A tryptophan on a strand, with helices and glycine-containing loops nearby, marks this site on a ferric uptake regulator family protein from Pseudomonas. The binder is a 65-residue helical minibinder. All structures and binding outcomes here are computed, with none measured experimentally.

Target sequence: MNQPQMLRLSGLPVQHGNQRFKRILGAAGLKCSQPRLKILDVLCECSEHGQALTLQEMHTRLIDAEVPISQLCLSQALRRMWQGGLVWRNEDHGYALVSGVLDVAEQRKAG

Starting binder: SPFTRAMRRIARRARGDELAVYVEVHKLVYRASRRVGRREARQLKRQAERFIRRYVRRERRRRAQ

Folding the sequences together gives this model.
């Protein structure tokens, strides 16, 4: 019997489960990967506080959470998510999730 | 406008799939925003968000009946 996957070590608690993240990645045509899931974890937490993070702030959060990603790889992943309709970059170069996208993904499963 | 027509096309093809509308409309915003200044890009994003809110509200009301 598998143990809960939400017990995998990270610097941030997993509070929303990965199913919503997998659904929005699929809707955007992006393969699910651990780096993408971790990026979404950080963005989700910040979106709850109405905060956008710059590339550098995102990278620092991910390194602190023991996600070994280069800043270049992170930049490319964020661009793919922005092009894919999941992420928005504001005028101050802060990244955030598109407002409400996770809530809609939760509703889709119930339907 | 071409932007508004594109959003309507997305909504017709989505056939009630709210997540598809969210994602496809924001893909459209990304593409359109590349060709305009920051002020107009903000306007496109606001326009898209109003469109999505109306679509989601209509779909949820329909499902509640």

Each step mutates the best design so far, and only predicted improvements carry forward.

## Step 1: positions 18 and 38

The mutations are E to W at position 18 and R to H at position 38. E18, on helix 2, grazes target V104, while R38, on helix 3, rests against target E91. Predicted affinity is maintained, and the starting design stays. Both replacements keep those contacts and binder V29 reaches target W88, but the new tryptophan apparently finds little to bury against.

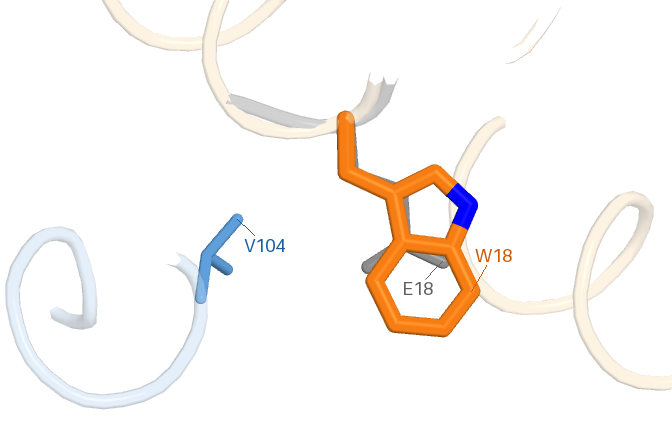
E to W at position 18, with the old side chain gray, the new one orange and target V104 blue. Each close-up shows one of several predicted models, with close polar atoms joined by dashes; the text goes by what most predictions agree on, which may be fewer bonds.

## Step 2: positions 30 and 38

Let's talk about Y to I at position 30 with R to Y at position 38. Y30, on helix 2, lies against target W82 and Q83 and hydrogen-bonds to Q83, while R38 meets target E91. The pair badly hurts predicted binding. I30 keeps only W82, and although Y38 still touches E91, binder R42 loses its salt bridge there. Either loss could contribute.

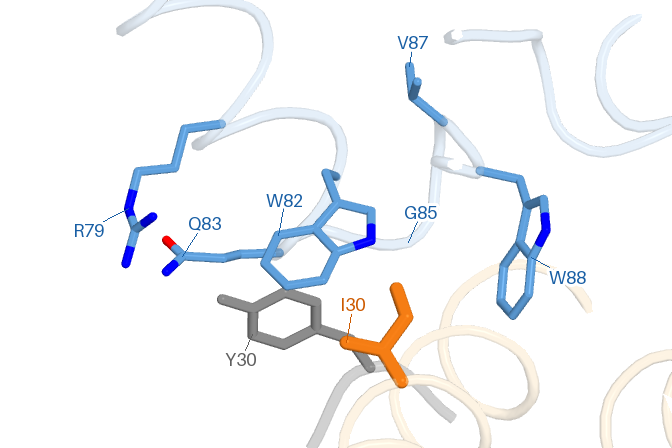
Y to I at position 30, near target W82, Q83 and W88.

## Step 3: positions 19 and 27

Helix 2 takes L to I at position 19 and K to A at position 27. L19 contacts target R23, A27, A105 and R108, and K27 contacts target G84. Predicted affinity: much worse. No reliable pose emerges. Isoleucine's branching near the backbone may fit poorly, but the lysine's removal could also be responsible.

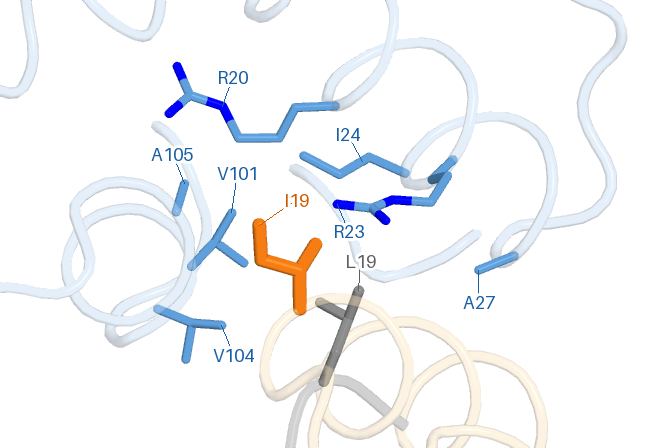
L to I at position 19, near target R23, A27 and A105.

## Step 4: positions 26 and 29

Next come H to F at position 26 and V to A at position 29, both on helix 2. H26 touches target G85 and V98, while V29 has no steady partner. The pair seems to help modelled binding, and both mutations carry forward.

F26 and A29 each reach target W88. Binder L19 adds target V104, and binder Y22 gains hydrogen bonds to the target backbone at G100 and V101. Phenylalanine plausibly suits this nonpolar patch and alanine may allow a closer approach, though their effects are not separated.

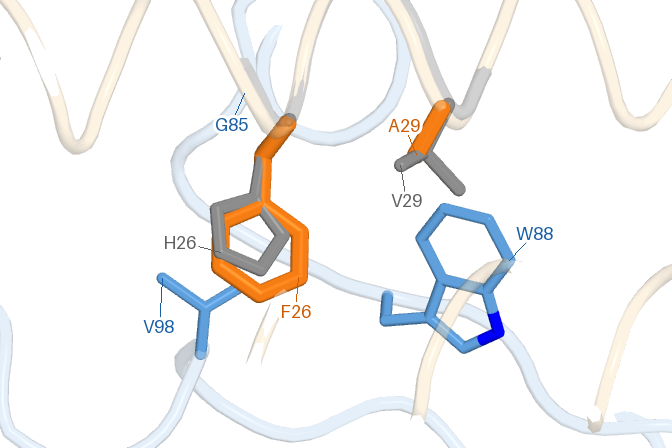
H to F at position 26 and V to A at position 29, with target G85, W88 and V98.

## Step 5: position 19

L to Y at position 19 replaces a leucine nestled among target R23, A27, V104 and A105. Relative to the best design so far, it is predicted to strongly disfavor complex formation. The binder cannot be placed with confidence, perhaps because the ring is too large for the space between these target helices.

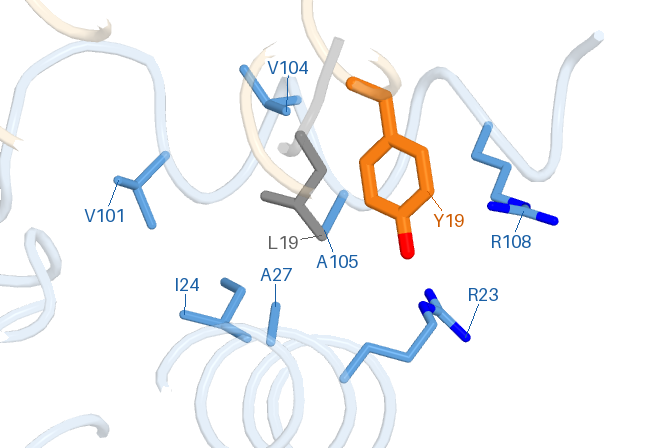
L to Y at position 19, among target R23, A27, V104 and A105.

## Step 6: positions 19 and 41

L to S at position 19 shrinks the same leucine, while A to Q at position 41 enlarges a helix 3 residue that brushes target W88. In silico, the pair should sharply lower affinity. There is no dependable pose to inspect. Losing leucine's nonpolar surface is a likely cause, although Q41 may contribute.

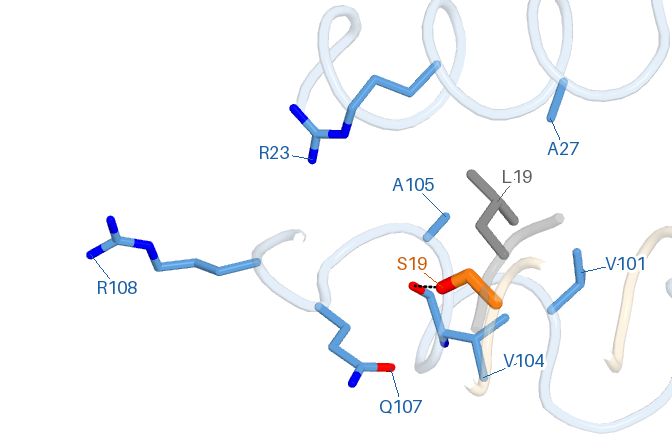
L to S at position 19, with target R23, A27, V104 and A105.

## Step 7: position 60

R to Q at position 60 neutralizes a helix 3 residue that skims target D103, V104 and Q107. Computed affinity holds roughly level. Q60 grazes only Q107, and binder Y22 loses its hydrogen bond to target G100. The arginine's light contacts seem to contribute little in this design.

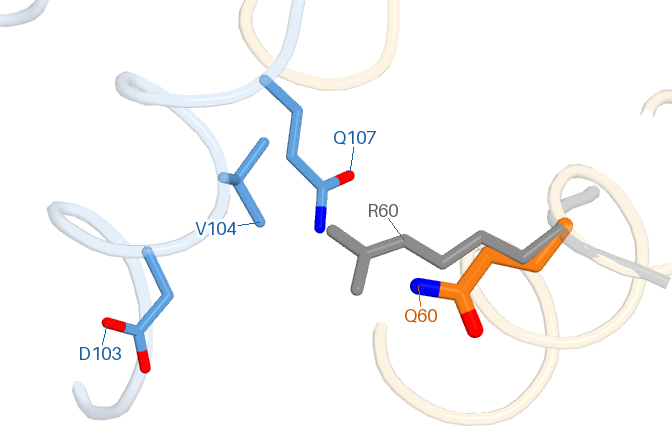
R to Q at position 60, beside target D103, V104 and Q107.

## Step 8: position 53

Consider R to E at position 53, a charge reversal at a helix 3 residue with no stable target contact. It leaves predicted binding about the same. E53 also stays clear of the target, which probably explains why either charge is tolerated.

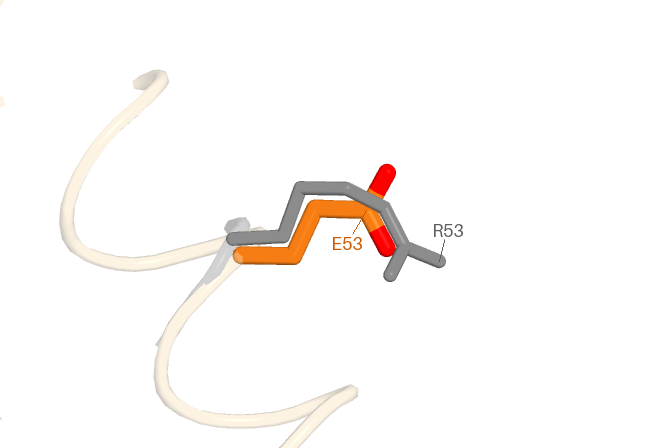
R to E at position 53, with no target residue close enough to draw.

## Step 9: position 30

Y to D at position 30 removes the ring that meets target W82 and Q83. Expected affinity: far lower. No convincing pose remains. Aspartate is short and charged, and like the earlier isoleucine, it probably cannot reproduce tyrosine's reach and aromatic packing.

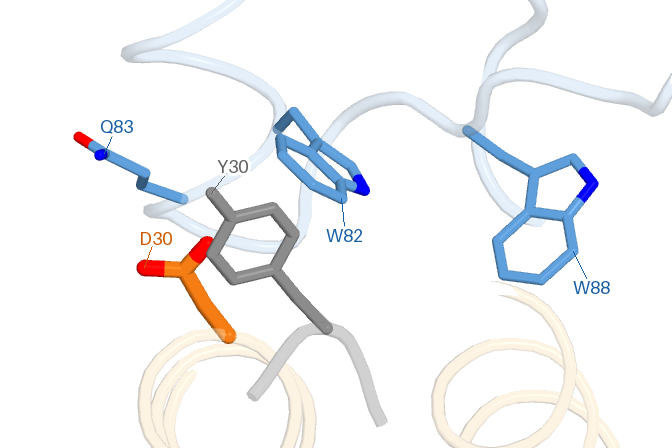
Y to D at position 30, near target W82, Q83 and W88.

## Step 10: position 60

R to A at position 60 trims the side chain lying loosely by target D103, V104 and Q107. The mutation looks binding-neutral in the prediction. A60 makes no lasting contact, and binder Y22 loses its hydrogen bonds to target G100 and V101, suggesting that those bonds are dispensable.

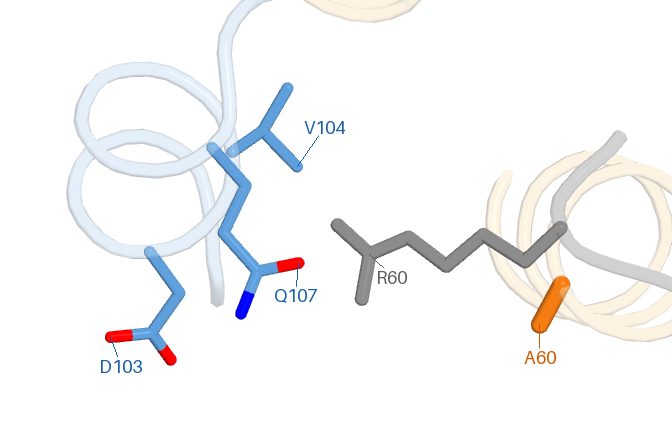
R to A at position 60, with target D103, V104 and Q107.

## Step 11: position 22

The mutation is Y to D at position 22, on helix 2. Y22 lies against target V98, G100, V101 and V104 and hydrogen-bonds to the backbone of S99, G100 and V101. Compared with the best design so far, modelled complex formation is heavily disfavored. The binder has no trustworthy placement, possibly because burying a charge among valines is costly.

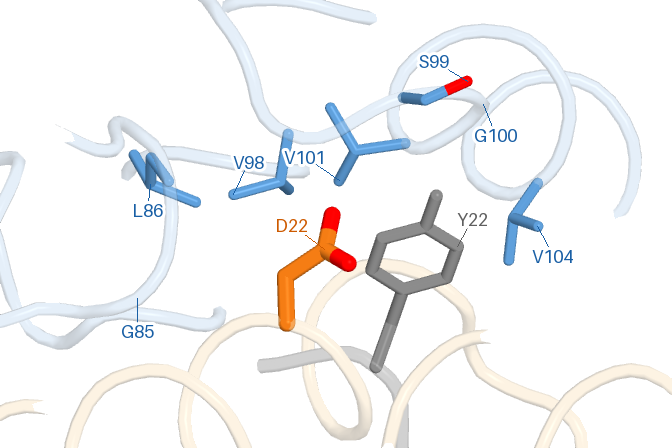
Y to D at position 22, laid onto the earlier design's pose near target V98, V101 and V104.

## Step 12: position 22

Y to T at position 22 swaps the same ring, with its valine contacts and backbone hydrogen bonds, for a small, branched side chain. In silico, this should raise affinity, and T22 carries forward.

T22 itself touches only target V101. Elsewhere, binder E18 settles against target V104, binder E49 meets target S99, and binder R60 forms a salt bridge with target D103. A smaller residue may let both helices seat more closely, and threonine, unlike aspartate, is uncharged and offers valine a methyl group.

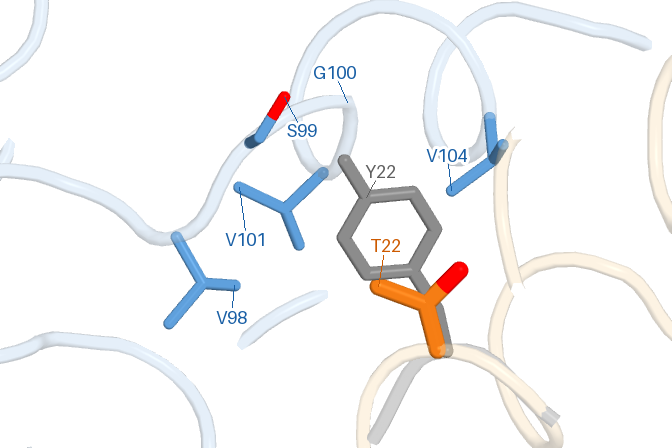
Y to T at position 22, near target V98, S99, G100, V101 and V104.

## Step 13: position 23

V to I at position 23 lengthens a helix 2 side chain facing target A27 and A28. Predicted affinity is essentially maintained, so V23 stays. I23 keeps both alanines and adds target L86, but the extra contact brings no evident benefit.

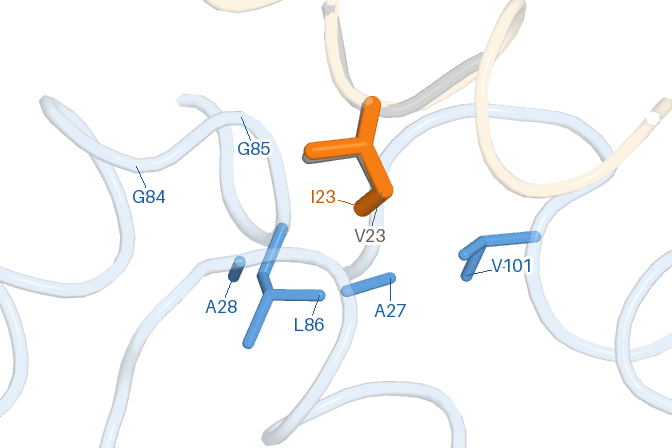
V to I at position 23, with target A27, A28 and L86.

## Step 14: position 26

Now take F to Q at position 26, where the ring covers target G85 and V98. It hurts predicted binding. Q26 retains both neighbors and binder V56 gains target V104, but binder A29 and S33 lose target W88, and binder E49 loses target S99. The flat, nonpolar ring may help seat the surrounding interface.

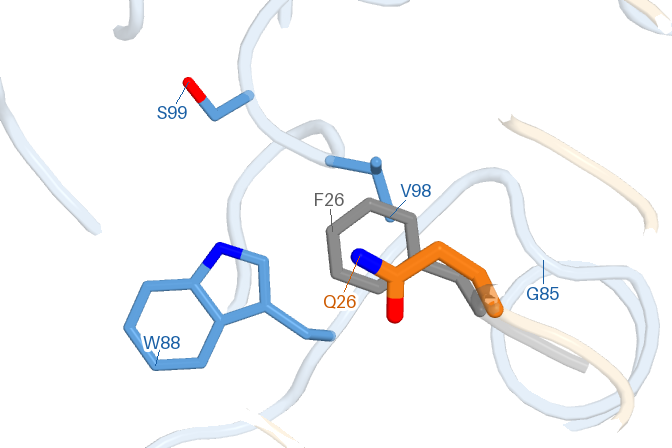
F to Q at position 26, with target G85, W88, V98 and S99.

## Step 15: positions 23 and 49

This step combines V to F at position 23 with E to R at position 49. V23 touches target A27 and A28, and E49, on helix 3, touches target S99. Computed affinity: greatly reduced. The pose becomes uncertain. Phenylalanine may overfill a space that accepts valine and isoleucine, but the charge reversal could matter too.

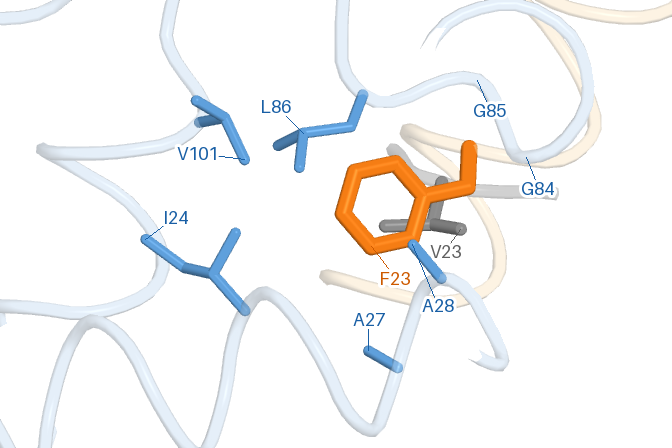
V to F at position 23, near target A27, A28 and L86.

## Step 16: position 19

L to E at position 19 changes the leucine now surrounded by target R23, I24, A27, V104 and A105. Against the best design so far, it is predicted to disfavor complex formation severely. No credible pose results. Despite the nearby arginine, the pocket is probably too nonpolar for a carboxylate.

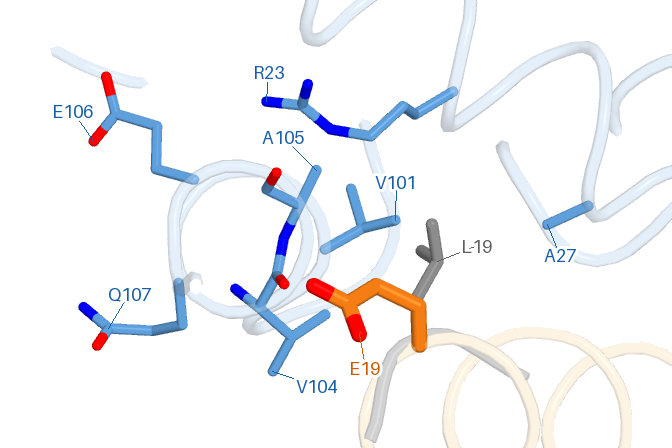
L to E at position 19, laid onto the earlier design's pose near target R23, A27, V104 and A105.

## What the predictions favor

The best design overall comes from step 12 and carries H to F at position 26, V to A at position 29 and Y to T at position 22. Its interface is confidently modelled, and its predicted binding is far better than the starting design's.

Final binder: SPFTRAMRRIARRARGDELAVTVEVFKLAYRASRRVGRREARQLKRQAERFIRRYVRRERRRRAQ

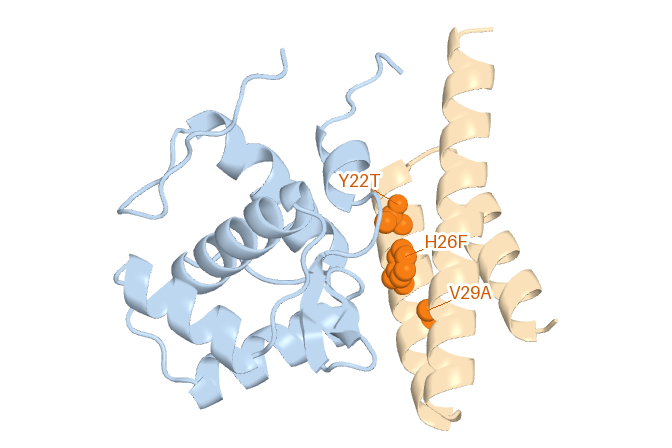
The final complex, with the target pale blue, the binder pale orange and side chains that differ from the start as orange spheres.

Binder helix 2 carries most of the interface. The predictions favor leucine at 19 between the target helices, small, uncharged threonine at 22 against target V101, and valine or isoleucine at 23. They also favor phenylalanine at 26 over target G85 and V98, accompanied by alanine at 29 beside target W88, and tyrosine at 30 against target W82 and Q83.

On helix 3, R42 and R60 form salt bridges with target E91 and D103, although position 60 tolerates substitution before its bridge appears. The mutations to avoid are those that put acidic side chains at 19, 22 or 30, glutamine at 26, or a bulky ring at 19 and possibly 23.